Mutating an antibody Fv against a DUF4649 protein

The target is a DUF4649 domain-containing protein from Lentilactobacillus: MLEITYKNGSSLSKISYNSVEDFIANQRLETPDLEDYYEITSVTIDGKELQLSDSTILGLYKQLTA

The starting Fv, numbered sequentially along each chain, is: VH: EVQLLESGGGVVQPGGSLRLSCAASGFTVSSNSMNWVRQAPGRGLEWVSAIYPGDGRTYYADSVKGRFTISRDNSKNTLYLQMNSLRAEDTAVYYCAKGIEIDVGGHKVYPIDYWGQGTLVTVSS VL: DIVMTQSPLSLPVTPGEPASISCRSSQSLEPGGYPSGLDWYLQKPGQSPQLLIYLVSKRASGVPDRFSGSGSGTDFTLKISRVEAEDVGVYYCMQVFLRIRTFGQGTRLEIK

All structures and binding outcomes described here come from a model, and none has been measured.

The first mutant changes heavy Y to G at position 110 and light V to A at position 96. Both original residues rest against target E30, which heavy Y110 also hydrogen-bonds through its backbone. Predicted affinity decreases sharply. No reliable pose emerges, possibly because the smaller residues leave E30 poorly enclosed.

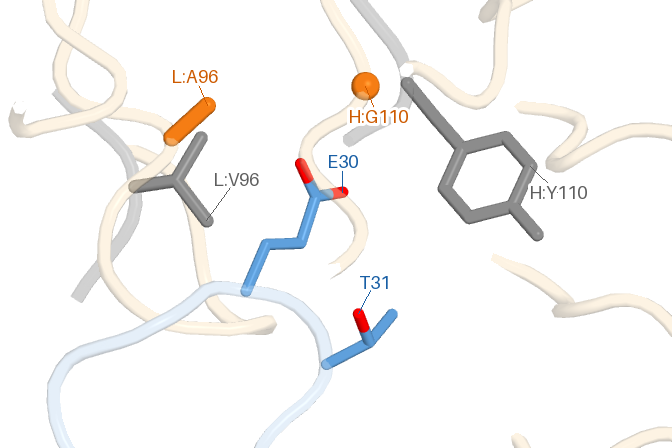
Heavy Y to G at position 110 and light V to A at position 96 are overlaid on the parent pose, with old side chains gray, new ones orange, and target E30 and T31 blue. Here and below, any dashes link polar atoms that lie close in one sampled model; only those that persist from model to model count as bonds in the text.

The second mutant changes heavy Y to F at position 59, which grazes target E35 and D36, and light P to G at position 31, which packs against target R28 and L29. The pair is predicted to be strongly deleterious. Placement becomes uncertain; glycine may loosen light CDR1, or the lost hydroxyl may matter.

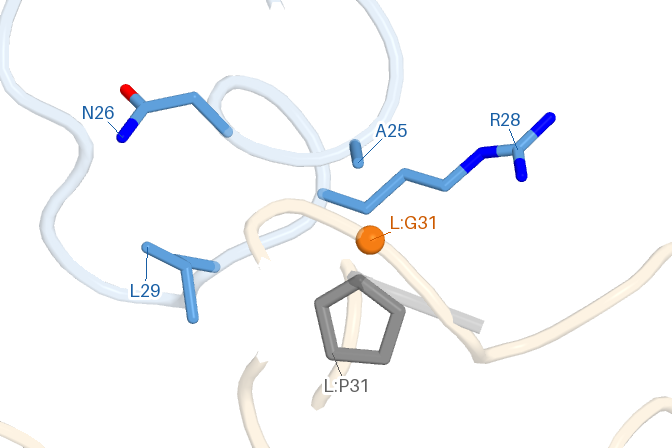
Light P to G at position 31 is overlaid on the parent pose near target R28 and L29.

Next, heavy H to S at position 107 and Y to W at position 110 replace contacts with target L29 and E30, respectively. Predicted affinity is much lower. Without a dependable structure, lost packing from serine and crowding from tryptophan remain conjectures.

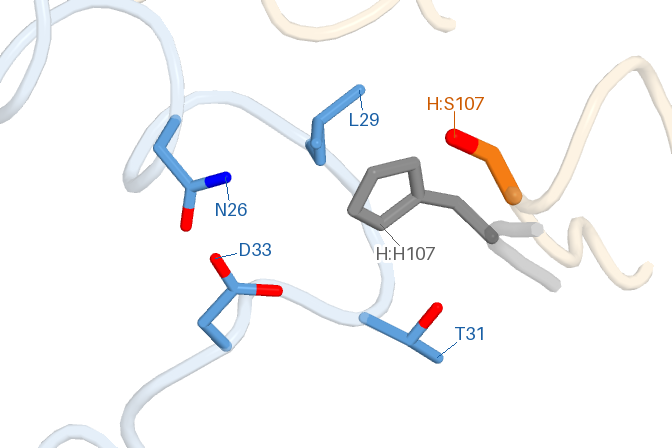
Heavy H to S at position 107 is overlaid on the parent pose near target L29 and T31.

Heavy R to Y at position 57 and H to D at position 107 alter residues lying against target Y37 and L29, respectively. Predicted affinity increases, and this mutant becomes the parent. Both contacts persist, and heavy D107 adds hydrogen bonds to the backbone of target E30 and T31. Light R99 also gains bonds to the backbone of target Q27 and L29. A carboxylate suits backbone NH groups, which may explain the gain, although aromatic packing by heavy Y57 could contribute.

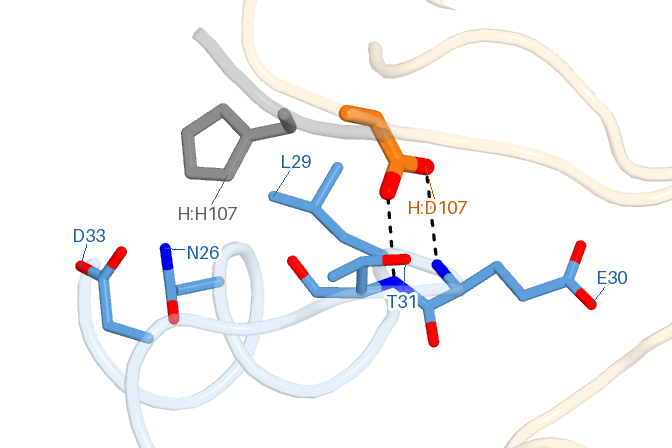
Heavy H to D at position 107 appears with target L29, E30 and T31.

Light P to E at position 31 and F to Q at position 97 replace two residues touching target R28. Predicted affinity is lower. Both replacements still reach R28, while light R99 trades its bonds to target Q27 and L29 for the E30 backbone and E35. Flexible polar side chains may support the arginine less well than rings do.

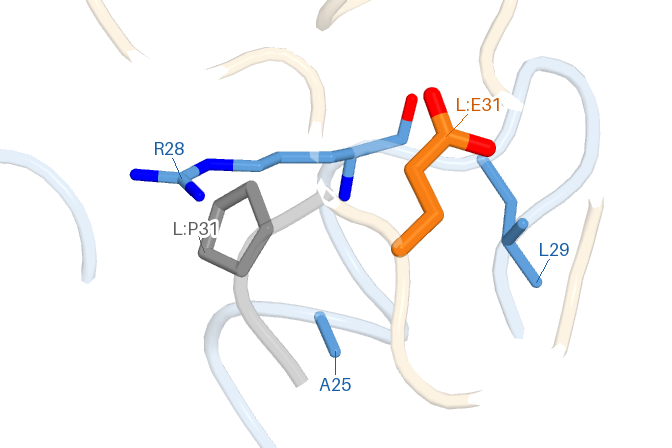
Light P to E at position 31 appears near target R28, with the parent overlaid on the mutant pose.

Heavy V to L at position 109 and Y to I at position 110 both concern target E30, which the valine skims and the tyrosine packs against and bonds through its backbone. Predicted affinity decreases greatly. The pose is unresolved, perhaps because isoleucine cannot supply the flat face of tyrosine.

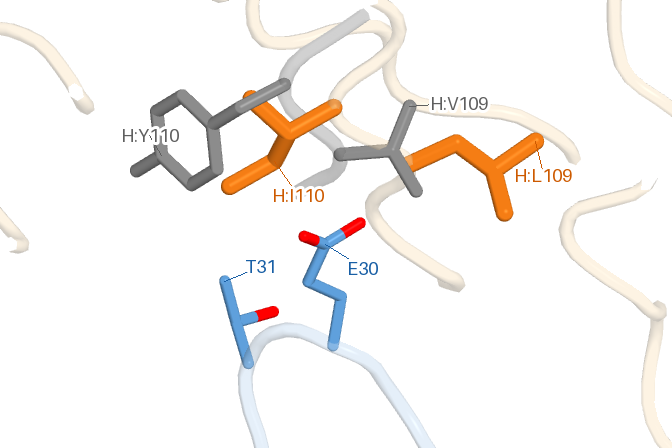
Heavy V to L at position 109 and Y to I at position 110 appear with target E30 and T31.

Another mutant changes light P to T at position 31 and V to N at position 96, where the parent contacts target R28 and E30, respectively. It is predicted to be highly deleterious. No trustworthy complex results; lost loop rigidity or lost nonpolar packing could be responsible.

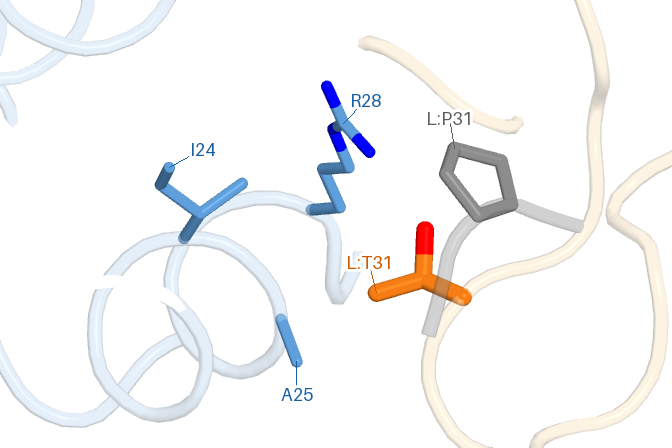
Light P to T at position 31 is overlaid on the parent pose near target A25 and R28.

Heavy V to F at position 29, which lacks stable target contact, accompanies heavy D to H at position 107, which bonds to the backbone of target E30 and T31. Predicted affinity decreases. Histidine keeps the packing against target L29 but loses those bonds, and heavy Y59 loses its bond to target D36. This supports a role for aspartate, though phenylalanine may have its own cost.

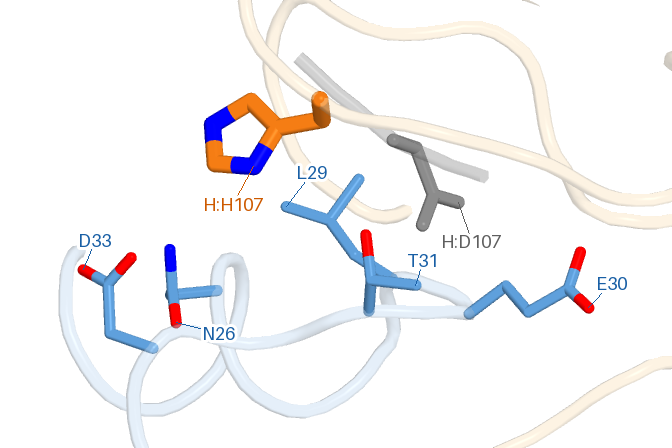
Heavy D to H at position 107 appears with target L29, E30 and T31.

Heavy D to H at position 107, again replacing the backbone partner, is now paired with light Y to H at position 34, which has no persistent contact in this parent. Predicted affinity is far lower. The Fv cannot be placed reliably, hinting that light Y34 helps shape its loop.

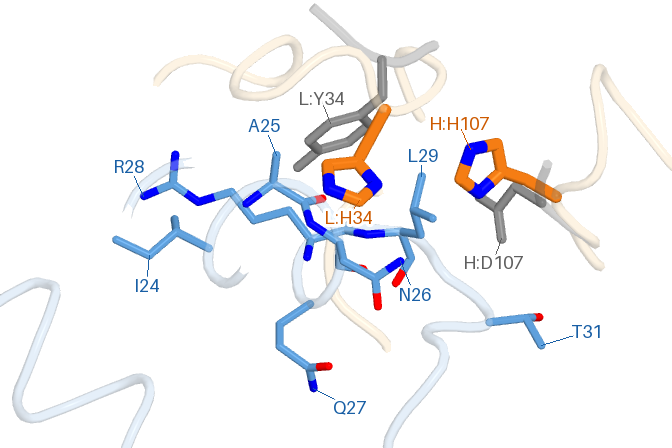
Light Y to H at position 34 and heavy D to H at position 107 are overlaid on the parent pose near target R28 and L29.

Heavy Y to W at position 57 and light L to Y at position 98 enlarge residues touching target Y37 and Y61, respectively. The combination is predicted to be strongly deleterious. No clear pose remains, and either larger ring might crowd its partner.

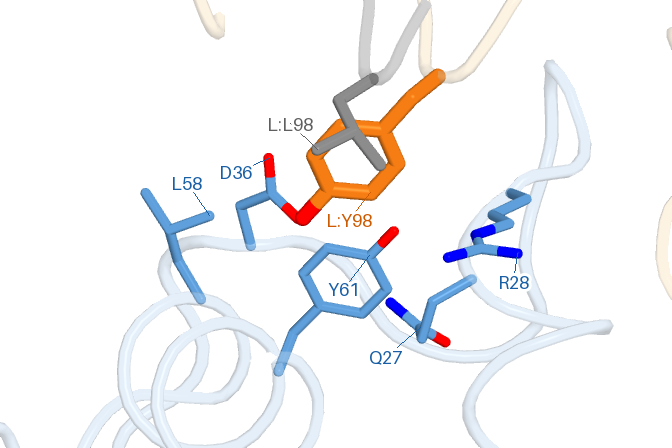
Light L to Y at position 98 appears with target L58 and Y61.

Heavy Y to D at position 52 and D to I at position 55 replace hydrogen-bond partners of target E30 and Y37, while light F to M at position 97 alters packing against target R28. Predicted affinity decreases steeply. The arrangement is uncertain, but aspartate could repel E30, and an isoleucine side chain cannot hydrogen-bond.

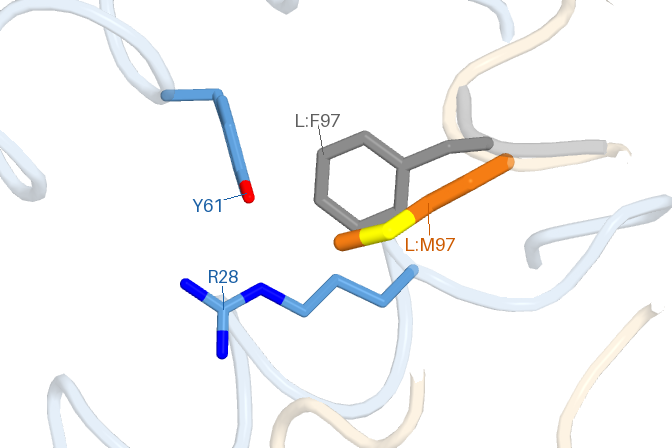
Light F to M at position 97 is overlaid on the parent pose near target R28 and Y61.

Heavy K to Y at position 108 comes with light R to W at position 99. The lysine's backbone bonds to target T31; the arginine bonds to the backbone of target Q27 and L29 and forms a salt bridge with D36. Predicted affinity is much lower. No pose is well supported, plausibly because tryptophan cannot reproduce arginine's charged network.

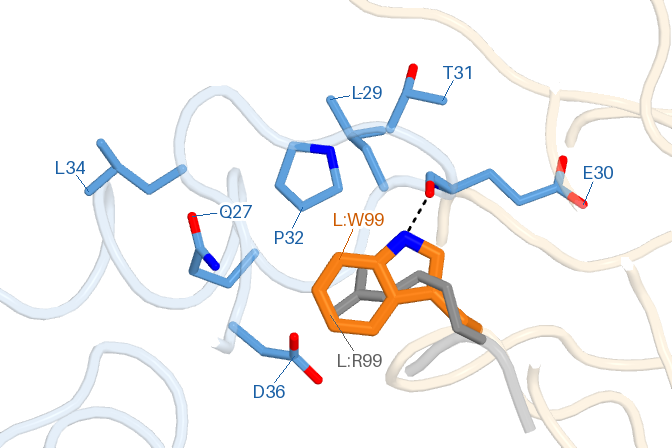
Light R to W at position 99 appears with target Q27, L29 and D36.

Heavy D to L at position 107 and light R to K at position 99 replace two side chains that bond to the target backbone. The mutant is predicted to be severely deleterious. Leucine still touches target L29, and lysine pairs with target E35 instead of D36, but neither bonds to the backbone. Packing and charge alone seem insufficient.

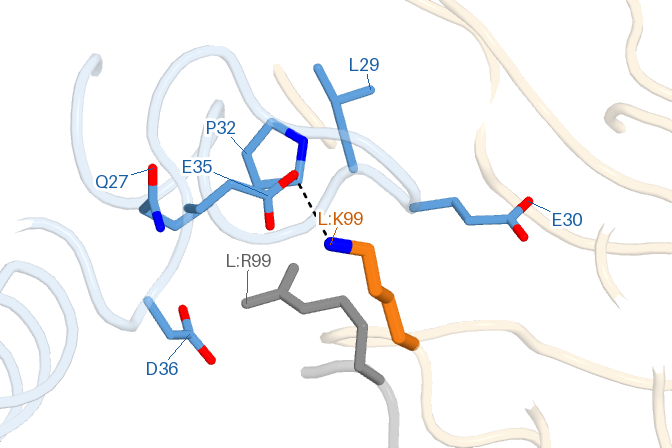
Light R to K at position 99 appears with target E30, E35 and D36.

Heavy I to K at position 100 affects a residue without lasting target contact, and heavy G to R at position 106 one that brushes target L29. The pair is predicted to be beneficial and is carried forward. The unchanged contacts do not explain why, though added positive charge might complement the acidic target loop.

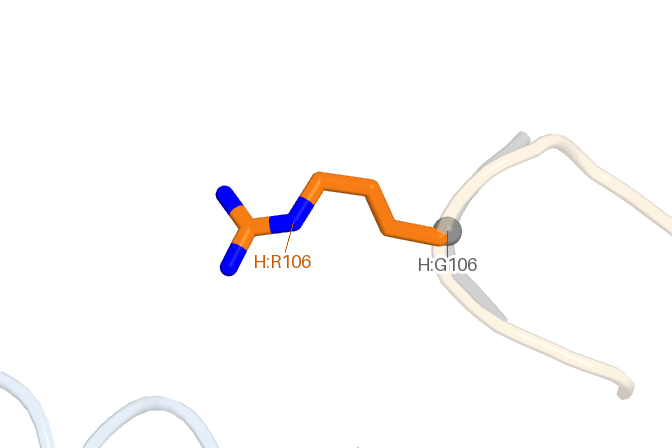
Heavy G to R at position 106 appears with no target residue close enough to draw.

The next mutant combines heavy Y to K at position 52 with light P to R at position 31 and G to E at position 37. The tyrosine bonds to target E30, the proline touches target R28 and L29, and the glycine makes no consistent contact. Predicted affinity is higher, giving a new parent. Heavy K52 forms a salt bridge with target E35, light R31 lies against R28, and heavy D107 gains a bond to T31. These may outweigh light E37 packing against the like-charged E30, which loses its bond to heavy Y110 and its contact with light V96. No single mutation can be credited.

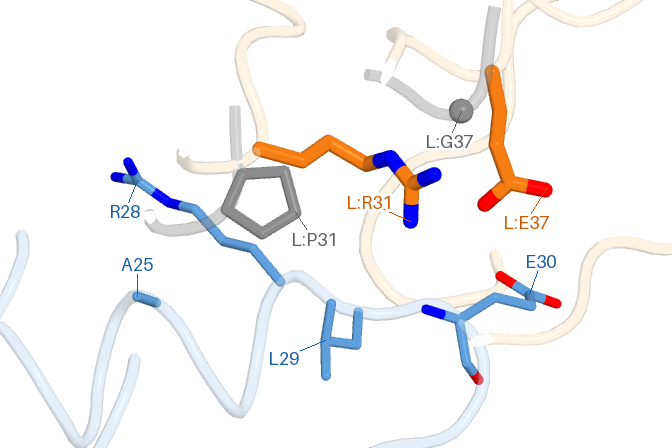
Light P to R at position 31 and G to E at position 37 appear with target R28, L29 and E30.

Light E to K at position 37 reverses the charge beside target E30, while light L to N at position 98 changes the residue against target Y61. Predicted affinity decreases sharply. The pose is indeterminate; losing hydrophobic packing may cost more than any charge attraction returns.

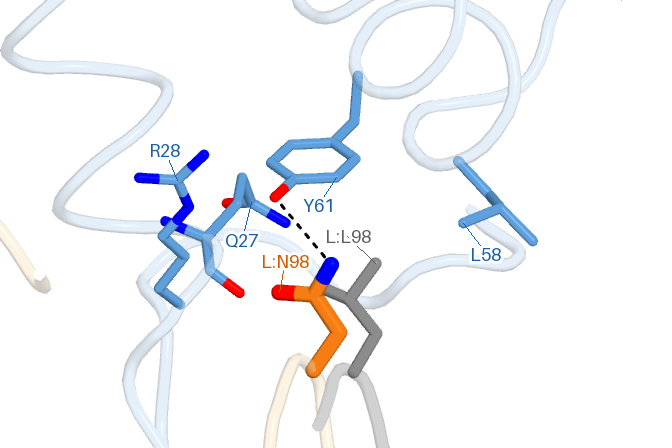
Light L to N at position 98 appears with target L58 and Y61.

Heavy D to G at position 55 and Y to R at position 57 replace partners of target Y37, and light E to I at position 37 replaces a neighbour of target E30. Together they are predicted to be deleterious. Heavy R57 pairs with target E35, heavy K52 switches to E30, and the isoleucine hardly reaches E30. Losing the Y37 contacts probably outweighs relief from like charges.

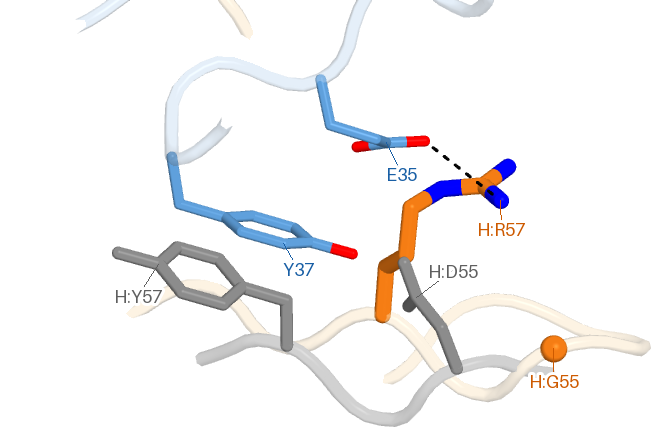
Heavy D to G at position 55 and Y to R at position 57 appear with target E35 and Y37.

Heavy D to L at position 107 and light R to K at position 99 recur on the current parent, where both original residues still bond to the target backbone. Predicted affinity is again far lower. This time no credible pose forms, suggesting that the intervening gains cannot replace those bonds.

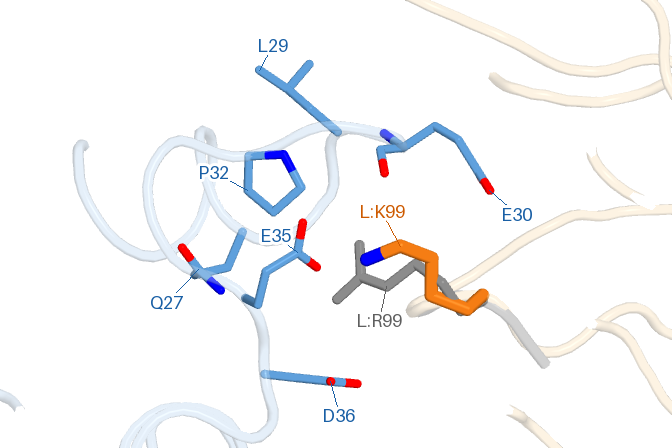
Light R to K at position 99 appears with target Q27, L29 and D36.

The best design carries heavy K52, Y57, K100, R106 and D107 with light R31 and E37, and its predicted affinity is far higher than at the start: VH: EVQLLESGGGVVQPGGSLRLSCAASGFTVSSNSMNWVRQAPGRGLEWVSAIKPGDGYTYYADSVKGRFTISRDNSKNTLYLQMNSLRAEDTAVYYCAKGKEIDVGRDKVYPIDYWGQGTLVTVSS VL: DIVMTQSPLSLPVTPGEPASISCRSSQSLERGGYPSELDWYLQKPGQSPQLLIYLVSKRASGVPDRFSGSGSGTDFTLKISRVEAEDVGVYYCMQVFLRIRTFGQGTRLEIK

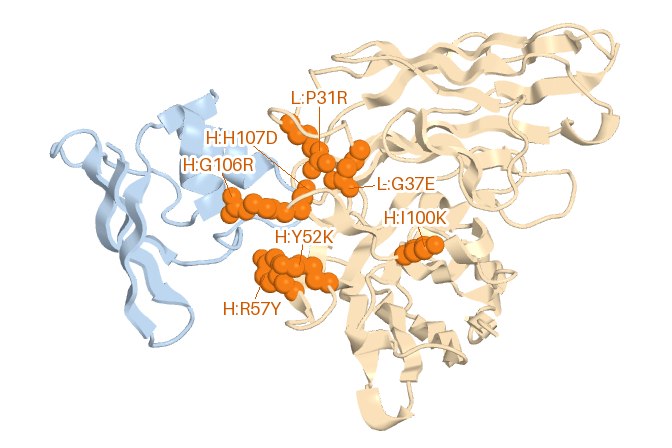
The final complex shows the target in pale blue, the binder in pale orange and the mutated side chains as orange spheres.

The predictions favor a binder that hydrogen-bonds to the target backbone between Q27 and T31, using aspartate at heavy 107 and arginine at light 99. They favor surrounding target E30 with tyrosine at heavy 110 and arginine at light 101, and meeting E35 and D36 with lysine at heavy 52 and tyrosine at heavy 59. Target Y37 suits heavy D55 and Y57, while R28 and Y61 suit the nonpolar light F97 and L98.

Because mutations always come in groups, these assignments remain inferences. The predictions argue against removing backbone-bonding groups, even by exchanging arginine for lysine, and against replacing heavy Y110, making light L98 bulkier or polar, or giving up the Y37 contacts to relieve like charges.